# Side-chain swaps in an antibody Fv modelled against a YjbR family protein

The starting design is an antibody Fv set against the strands and loops of a YjbR family protein from the Terrabacteria group.

Target sequence: MSEHSKVTVDEAILAPVRAICLAYPEAIETETFGAPTFQVRSKNFAMLHQPEGRTAVWCKAPPGAQAAYVTSEPDRYYAPPYLGPKGWVAAWLDPERTPDWDEIAAIIDESYRLVAPKRLVARLDSE

Starting Fv: VH: QVQLVQSGAEVKKPGASVKVSCKASGYTFTDDFVHWVRQAPGQGLEWMGYIFFGDTDTKYNEKFRGKATMTSDTSASTAYMELSSLRSDDTAVYYCARVLGFAEGFGYWGQGTTVTVSS VL: DIVMTQSPSTLSASVGDRVTITCKASQDLLRYLAWYQQKPGKAPKLLISDAKRLRSGVPSRFSGSGSGTEFTLTISSLQPDDFATYFCQQTHSAQTTFGQGTKLEIK

Predicted complex (target, then binder):
């Protein structure tokens, strides 16, 4: 049996992430290894993973930003396995720690802008 | 279901090169890695390197830098590994592998490609 | 590079024995360690992810423990089908490494 277990994310976390991600032009929800994943034009810009039973959102970050997040707030951010060397950052979303949803939205926004075609980013800026 | 199907066994002379293929099916390639692992006869597993399908970035175990070249054809869902300047100690089974999930280990393995280098 | 060191290199045991294989890492892996079983002529089979999480279809007599730099694989009651070589792997980085392997021989 080589199938992935479907990741079950608490709706208190999934609903806000969906609301942020799916508001972007041409954003869709799909799965990566059974985890909720948000894509634009076949490129992932946010994924919800549950390492050690805790939920985090993985996003692509601009050069230098991953290190800045992780160094300044290591209890809130980490470099995810496999994608960390490619500049991705992970932010913990445990409801008990009261996530800063404005900051999460900003991280997602930056990730979308890094992976989406320039035409879609320009459209986002004109709206 | 995920499957990795490798090209067939190869017999080569010293100094030749060989290109092993690894075709994936039942899986959508997005932001993922194809790893290559060598096992010489009677020996353990050696990680050789990976190719990242999203941007074709490669990383090699230093032992195989200059020996192995990893490439991909995204439209064919296929990864390749070429070994150059073959020597008898390159005789081994070569596996391609993919993770079951990020940091969860290699849940998907090709069947292995035996490369034999002999005069 | 993260060096993975397994012990013992070879282990002989009888059916019914409890056996333990140890894997040490040169760096803190947290929980990112996998265990494999390999039989002659076959690709390795993933047994355990995240140090302790038993994969689907793997018999419950297999268990993993440890974190950080020291990890163990235990077979609580050895069966004839368990004759194989076992490998640990650090999965903390995509630049992964394997232990050298432990050959389990059944007396």
């Amino acid at each position: 049996m080589s199938e992935h277990s479907k990741v079950t994310v608490d709706e208190a976390i999934l609903a806000p992430v969906r609301a942020i991600c799916l508001a972007y032009p041409e954003a869709i929800e799909t799965e990566t290894f059974g985890a909720p994943t948000f894509q634009v034009r076949s490129k992932n810009f946010a994924m919800l993973h549950q390492p050690e039973g805790r939920t985090a959102v993985w996003c692509k970050a601009p050069p230098g930003a991953q290190a800045a997040y992780v160094t300044s707030e290591p209890d809130r951010y980490y470099a995810p396995p496999y994608l960390g060397p490619k500049g991705w950052v992970a932010a913990w979303l445990d409801p008990e720690r009261t996530p800063d949803w404005d900051e999460i939205a900003a991280i997602i926004d930056e990730s979308y802008r890094l992976v989406a075609p320039k035409r879609l980013v320009a459209r986002l800026d004109s709206e | 279901q995920v499957q990795l199907v490798q090209s067939g066994a190869e017999v080569k002379k010293p100094g030749a090169s060989v290109k092993v293929s690894c075709k994936a099916s039942g899986y959508t390639f997005t932001d993922d890695f194809v790893h290559w692992v060598r096992q010489a006869p009677g020996q353990g597993l050696e990680w050789m390197g990976y190719i990242f399908f999203g941007d074709t970035d490669t990383k090699y175990n230093e032992k195989f830098r200059g020996k192995a070249t990893m490439t991909s054809d995204t439209s064919a869902s296929t990864a390749y590994m070429e070994l150059s300047s073959l020597r008898s100690d390159d005789t081994a089974v070569y596996y391609c592998a993919r993770v079951l999930g990020f940091a969860e280990g290699f849940g998907y393995w090709g069947q292995g490609t035996t490369v034999t280098v002999s005069s | 590079d993260i060096v993975m060191t397994q012990s013992p290199s070879t282990l002989s045991a009888s059916v019914g024995d409890r056996v333990t294989i140890t894997c040490k890492a040169s760096q803190d892996l947290l929980r990112y360690l996998a265990w494999y079983q390999q039989k002659p002529g076959k690709a390795p089979k993933l047994l355990i992810s995240d140090a302790k999480r038993l994969r689907s279809g793997v018999p419950s007599r297999f268990s993993g423990s440890g974190s950080g730099t020291e990890f163990t694989l235990t077979i609580s009651s050895l069966q004839p089908d368990d004759f194989a070589t076992y490998f640990c792997q650090q999965t903390h980085s995509a630049q992964t490494t394997f232990g050298q392997g432990t050959k389990l021989e059944i007396k």

Binder residues carry H: or L: for the heavy or light chain, and target residues have no prefix. Numbering is sequential along each chain. All structures and outcomes here are computed, not measured, and real binding may differ.

In CDR-H3, H:Phe102 lies against Phe33, Met47, His49, Trp58, Tyr82 and Leu83, while H:Ala103 meets Pro81, and H:Leu100 and H:Tyr108 hydrogen-bond to His4. H:Phe33, H:Val99 and L:Ala94 gather around Tyr82. H:Asp55 and H:Asp57 form salt bridges with Lys86, and L:Arg31 rests on Glu52.

Each mutant is built from and compared with the reference, the best design so far.

## L:Tyr32Phe and L:Thr91Tyr

L:Tyr32 in CDR-L1 has no lasting target contact, and L:Thr91 in CDR-L3 only grazes Tyr82. Swapped into the starting design, L:Tyr32Phe and L:Thr91Tyr greatly boost predicted binding, and this mutant becomes the reference.

L:Phe32 lies against Pro51, Tyr78 and Pro81, and L:Tyr91 against Pro81 and Tyr82. The pose shifts, bringing H:Asp32 to Phe33 and H:His35 to Tyr82, while H:Phe102 leaves Tyr82. Aromatic rings fit well against proline and tyrosine, which probably explains the pair's gain.

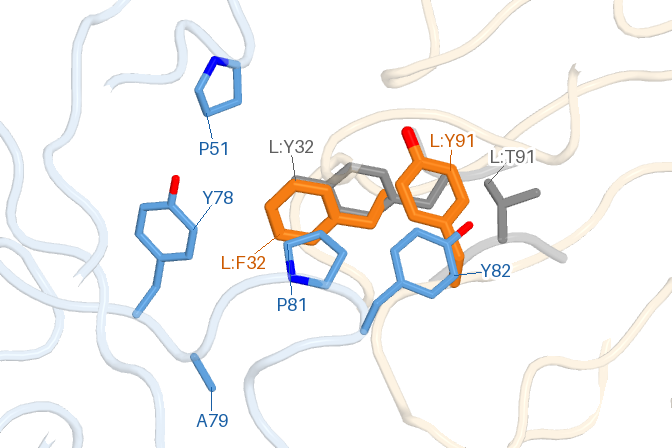
L:Tyr32Phe and L:Thr91Tyr beside Pro51, Tyr78, Pro81 and Tyr82, with old side chains gray, new ones orange and target residues blue. Throughout, dashed lines are the polar contacts of just the one model drawn; a bond that most other predictions lack is treated as absent in the text.

## H:Phe52Asn and H:Gly101Asn

Asparagine replaces both H:Phe52, which leans on Lys86 from CDR-H2, and H:Gly101, which brushes Phe33 and Tyr82 from CDR-H3. The mutant is predicted to underperform the reference by a wide margin.

No reliable pose emerges. Lys86 may lose a useful nonpolar cover, or the loop may lack room for a side chain at the glycine.

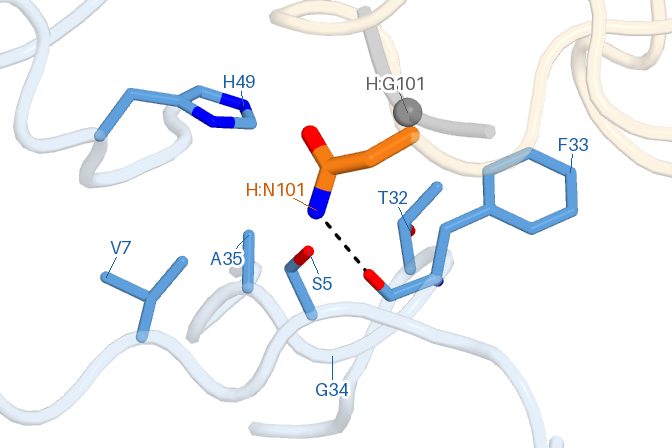
H:Gly101Asn near Thr32, Phe33, Gly34 and His49.

## H:Asp32Ile and L:Arg31Lys

H:Asp32 in CDR-H1 touches Phe33, and L:Arg31 in CDR-L1 touches Glu52. The binder is changed by H:Asp32Ile and L:Arg31Lys. What follows for predicted binding is severe impairment.

The complex cannot be modelled with confidence. Lysine keeps the positive charge, so trading aspartate for a branched, nonpolar side chain seems the likelier cause.

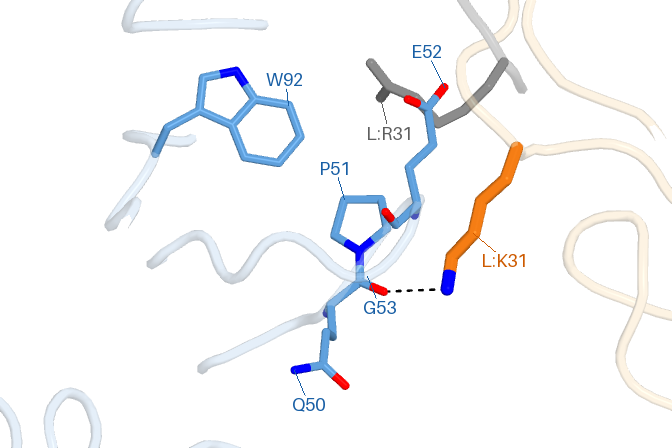
L:Arg31Lys near Pro51, Glu52 and Trp92.

## H:Asp31Asn and H:Phe106Ile

H:Asp31 in CDR-H1 skims Ser42, Lys43 and Asn44, while H:Phe106 in CDR-H3 presses on Tyr82. The sequence containing H:Asp31Asn and H:Phe106Ile is expected to bind far more loosely than the reference.

Its placement is uncertain. Isoleucine cannot reproduce the flat face of phenylalanine, which may leave Tyr82 poorly enclosed.

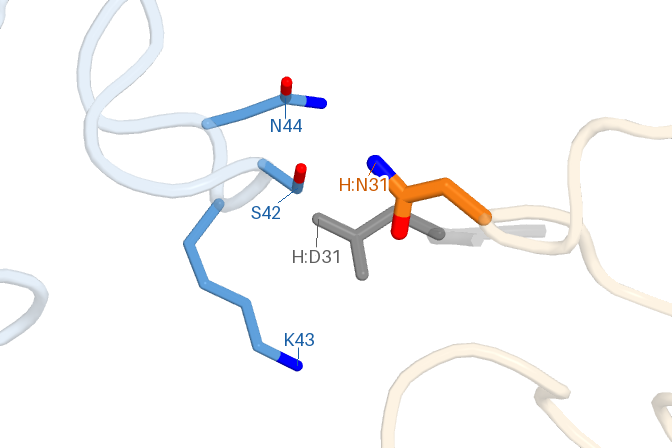
H:Asp31Asn near Ser42, Lys43 and Asn44, with the mutant overlaid on the reference pose.

## H:Asp31Asn and L:Leu30Arg

H:Asp31Asn, at the edge of Ser42, Lys43 and Asn44, now accompanies L:Leu30Arg, which replaces a CDR-L1 leucine in faint contact with Tyr78. The predicted consequence for complex formation is a large gain, and both swaps join the reference.

H:Asn31 hydrogen-bonds to the Ser42 backbone and rests on Asn44. L:Arg30 forms a salt bridge with Glu52, although it also approaches the like-charged Arg54, and H:Tyr108 slips away from Glu3. An amide able to donate a hydrogen bond and a positive charge near Glu52 may both help. The result also points to H:Phe106Ile as the previous mutant's liability.

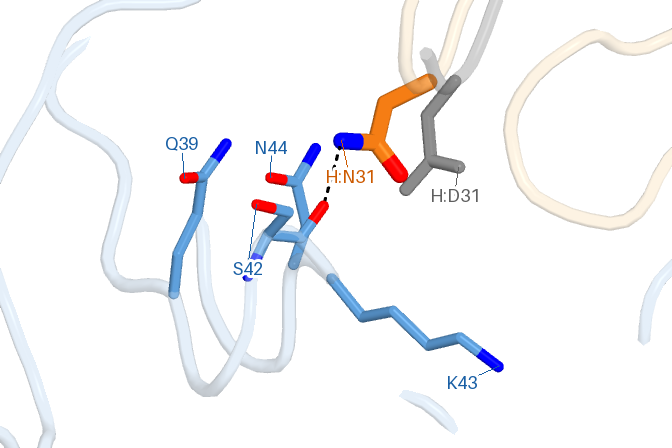
H:Asp31Asn with Gln39, Ser42, Lys43 and Asn44.

## H:Asp32Tyr and H:Val34Met

In CDR-H1, H:Asp32 sits against Phe33, and H:Val34 makes no consistent target contact. With H:Asp32Tyr and H:Val34Met introduced, predicted affinity falls sharply.

H:Tyr32 lies on Thr32 and Phe33 and hydrogen-bonds to Glu31 and the Gly34 backbone, while H:Met34 remains unengaged. The pose shifts, however, and H:Asn31 exchanges Ser42 and Asn44 for Glu31 and Thr32. The new contacts apparently fail to repay the disturbance.

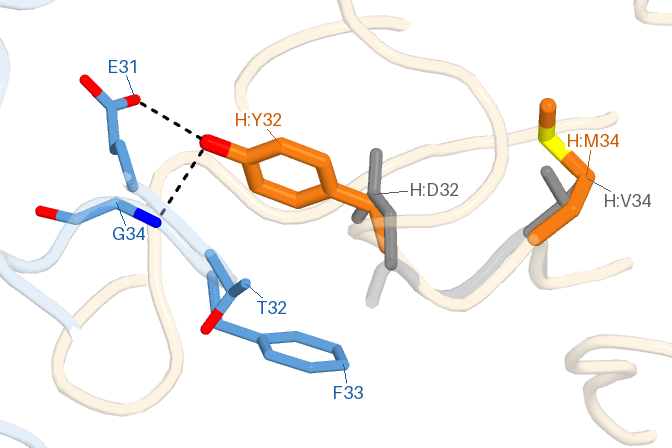
H:Asp32Tyr and H:Val34Met near Glu31, Thr32, Phe33 and Gly34, with the reference overlaid on the mutant pose.

## H:Gly54Lys and H:Ala103Val

H:Gly54 in CDR-H2 just reaches Lys43, and H:Ala103 in CDR-H3 grazes Pro51 and Trp58. Swapped into the reference, H:Gly54Lys and H:Ala103Val strongly impair predicted binding.

Without a dependable pose, the reasons are tentative: the new lysine may repel Lys43, or valine may crowd Trp58.

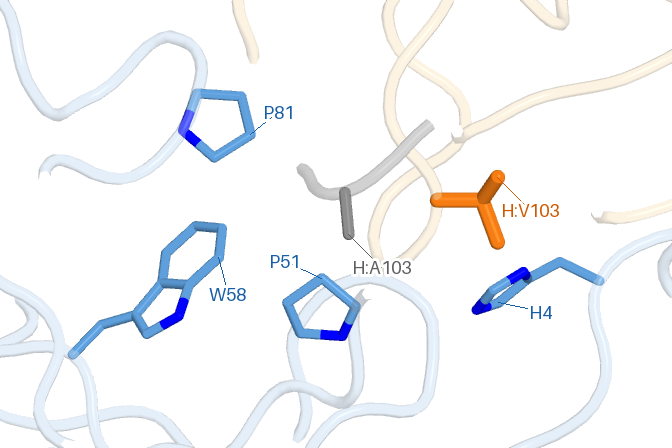
H:Ala103Val near Pro51, Trp58 and Pro81, with the mutant overlaid on the reference pose.

## H:Tyr108Asn and L:Asp50Gln

H:Tyr108 in CDR-H3 lightly touches Glu3, while L:Asp50 in CDR-L2 meets Pro51 and hydrogen-bonds to the Glu52 backbone. With H:Tyr108Asn and L:Asp50Gln, the modelled binder performs far below the reference.

It finds no convincing placement. Glutamine is longer than aspartate and may miss the backbone hydrogen bond, though the lost tyrosine ring could also matter.

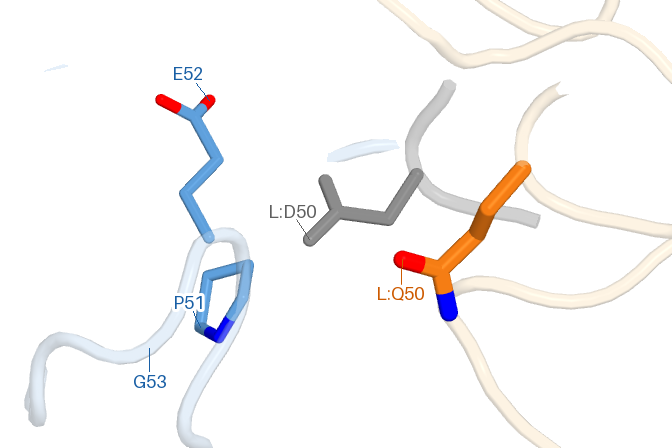
L:Asp50Gln beside Pro51, Glu52 and Gly53.

## H:Asp57Arg and L:Arg53Phe

H:Asp57 in CDR-H2 pairs with Lys86, and L:Arg53 in CDR-L2 brushes Gln50. The binder is changed by H:Asp57Arg and L:Arg53Phe. What follows is a major impairment of computed binding.

No trustworthy complex results. Reversing the aspartate's charge plausibly turns attraction to Lys86 into repulsion.

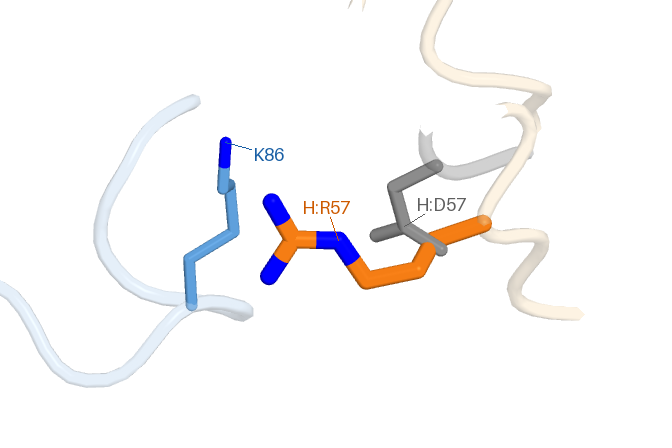
H:Asp57Arg beside Lys86.

## H:Tyr50Phe and H:Leu100Met

H:Tyr50 in CDR-H2 skims Lys86, and H:Leu100 in CDR-H3 rests on His4. The sequence containing H:Tyr50Phe and H:Leu100Met is predicted to bind much more loosely.

H:Phe50 has no stable target contact, and H:Met100 meets His4 through a backbone hydrogen bond in place of packing. These modest differences do not explain so large a loss.

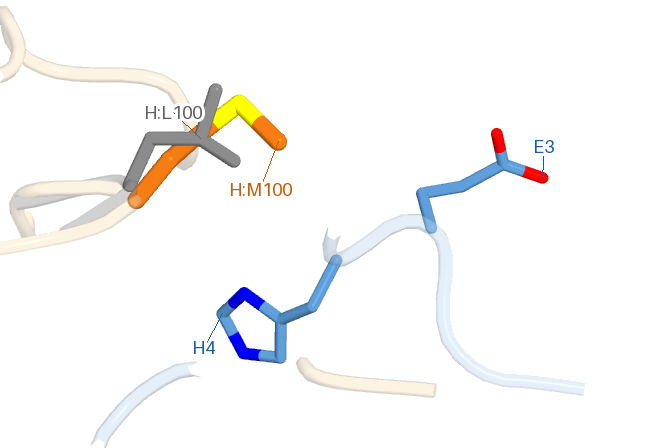
H:Leu100Met near Glu3 and His4.

## H:Phe102Trp and L:Arg31His

H:Phe102Trp enlarges the CDR-H3 ring nestled among Thr32, Phe33, Met47, His49, Trp58 and Leu83, and L:Arg31His shortens a side chain lying on Glu52. The expected consequence for complex formation is a heavy loss.

The pose is unresolved. A site that closely fits phenylalanine may be too small for tryptophan, although the histidine could contribute.

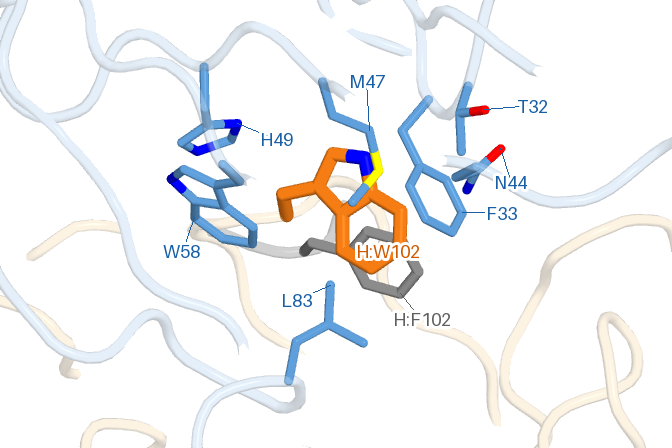
H:Phe102Trp among Thr32, Phe33, Met47, His49, Trp58 and Leu83.

## H:Gly101Thr and L:Tyr91Phe

H:Gly101 grazes Phe33 and Tyr82, and L:Tyr91 lies against Pro81 and Tyr82. With H:Gly101Thr and L:Tyr91Phe introduced, modelled affinity drops steeply.

As with the earlier asparagine at H:Gly101, no clear pose appears. CDR-H3 may need glycine's small size or flexibility, but neither mutant tests that alone.

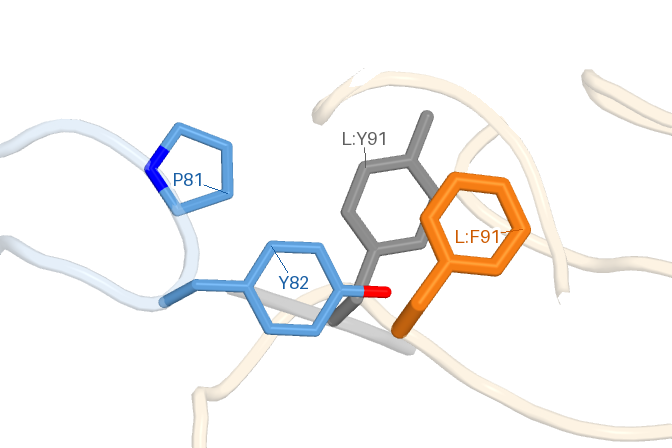
L:Tyr91Phe beside Pro81 and Tyr82.

## H:Val99Leu and L:Tyr91Phe

H:Val99 in CDR-H3 contacts Phe33 and Tyr82, and L:Tyr91 contacts Pro81 and Tyr82. Swapped into the reference, H:Val99Leu and L:Tyr91Phe greatly weaken predicted binding.

H:Leu99 keeps the valine's partners, but L:Phe91 loses Pro81. The pose shifts, bringing L:Ala94 to Tyr82 and pulling H:Asn31 off Ser42 and Asn44. Both mutants carrying L:Tyr91Phe fare poorly, so the hydroxyl may matter, though leucine's bulk could also displace the binder.

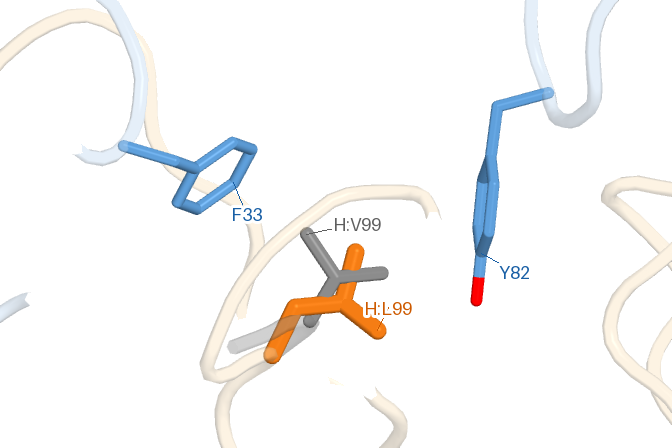
H:Val99Leu beside Phe33 and Tyr82.

## H:Phe33Tyr and H:Glu104Asp

H:Phe33 in CDR-H1 spans Tyr82, Leu83 and Lys86, and the backbone of H:Glu104 in CDR-H3 hydrogen-bonds to Tyr82. Carrying H:Phe33Tyr and H:Glu104Asp, the binder is predicted to fall far short of the reference.

H:Asp104 keeps the backbone bond, but H:Tyr33 loses Tyr82, and packing elsewhere against Asn44, Lys86 and His4 lapses. The added hydroxyl may fit poorly, or the shorter acid may unsettle CDR-H3.

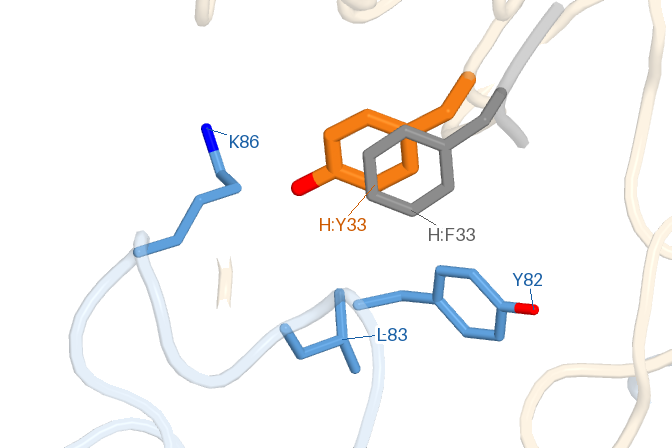
H:Phe33Tyr near Tyr82, Leu83 and Lys86.

## H:Gly54Ala and H:Asp57Arg

In CDR-H2, H:Gly54 brushes Lys43 and H:Asp57 forms its salt bridge with Lys86. The binder is changed by H:Gly54Ala and H:Asp57Arg, and a severe impairment of predicted binding follows.

The mutant cannot be placed reliably. This repeated loss with H:Asp57Arg supports repulsion by Lys86, although both mutants that replace H:Gly54 also suffer.

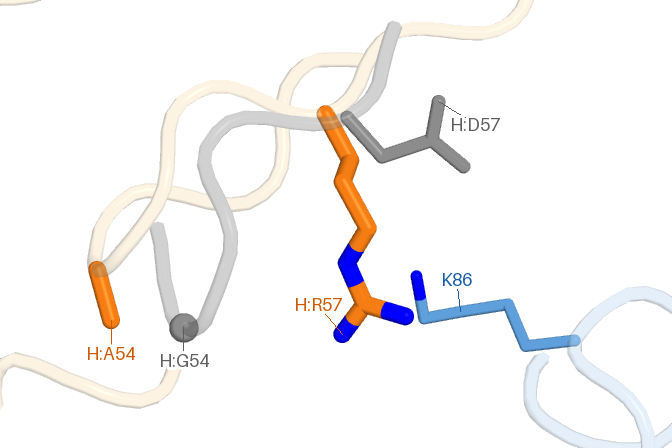
H:Asp57Arg and H:Gly54Ala with Lys86, the mutant overlaid on the reference pose.

## L:Arg30Lys and L:Arg31Thr

L:Arg30 forms a salt bridge with Glu52 close to Arg54, and L:Arg31 leans on Glu52. The sequence containing L:Arg30Lys and L:Arg31Thr is predicted to bind about as tightly as the reference, which is retained.

L:Lys30 only grazes Glu52, L:Thr31 still rests on it, and H:Leu100 trades packing on His4 for a backbone hydrogen bond. The salt bridge thus seems dispensable, perhaps because repulsion from Arg54 eases as it goes.

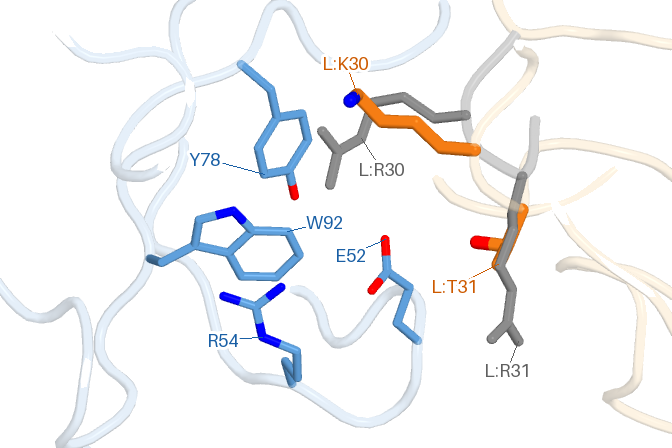
L:Arg30Lys and L:Arg31Thr near Glu52, Arg54, Tyr78 and Trp92.

## H:His35Trp and H:Val99Glu

H:His35Trp replaces a CDR-H1 residue lying against Tyr82, and H:Val99Glu replaces one touching both Phe33 and Tyr82. The computed consequence for complex formation is a large loss.

No credible pose is found. Tryptophan may crowd Tyr82, and burying glutamate's charge between aromatic rings is probably costly.

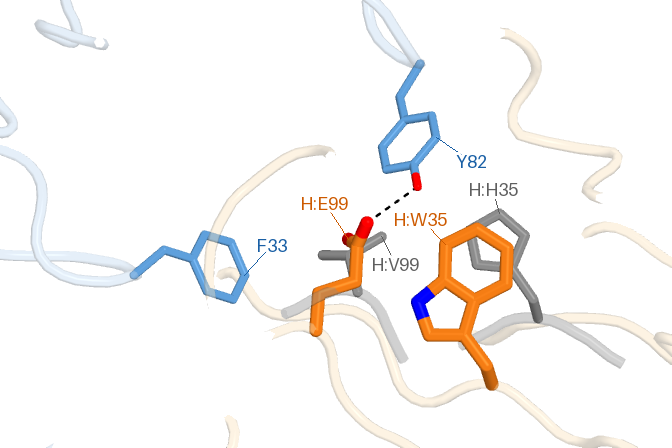
H:Val99Glu and H:His35Trp near Phe33 and Tyr82.

## The design with H:Asp31Asn, L:Leu30Arg, L:Tyr32Phe and L:Thr91Tyr

The best design overall carries the swaps of the first and fifth mutants. It is predicted to bind far better than the starting design, and its interface is modelled with moderate confidence.

Final Fv: VH: QVQLVQSGAEVKKPGASVKVSCKASGYTFTNDFVHWVRQAPGQGLEWMGYIFFGDTDTKYNEKFRGKATMTSDTSASTAYMELSSLRSDDTAVYYCARVLGFAEGFGYWGQGTTVTVSS VL: DIVMTQSPSTLSASVGDRVTITCKASQDLRRFLAWYQQKPGKAPKLLISDAKRLRSGVPSRFSGSGSGTEFTLTISSLQPDDFATYFCQQYHSAQTTFGQGTKLEIK

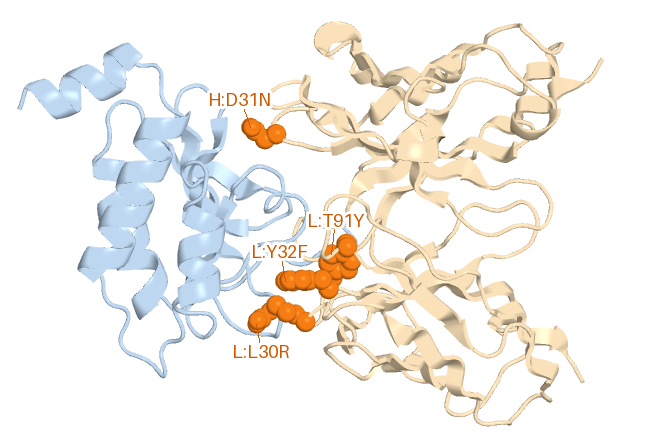
The whole final complex, with the target pale blue, the binder pale orange and side chains that differ from the start as orange spheres.

## What this target wants from a binder

Because every mutant carries paired swaps, preferences at single positions remain inferences. The predictions favor aromatic side chains along the target loop from Tyr78 to Leu83, supplied by L:Phe32, L:Tyr91, H:Phe33, H:His35 and H:Phe106. They also favor a compact, nonpolar H:Val99 against Phe33 and Tyr82, and H:Phe102 against Met47, His49 and Trp58.

Around this core, they favor the acids H:Asp55 and H:Asp57 and the ring of H:Phe52 at Lys86, the amide of H:Asn31 at Ser42, and the short H:Asp32 and L:Asp50 at Phe33 and the Glu52 backbone, respectively. L:Arg30 and L:Arg31 allow some latitude, together accepting lysine and threonine.

The predictions argue against positive charge facing Lys86, extra bulk or charge in the core, and side chains at H:Gly54 or H:Gly101. Near Tyr82, even adding or removing a hydroxyl accompanies a large predicted loss.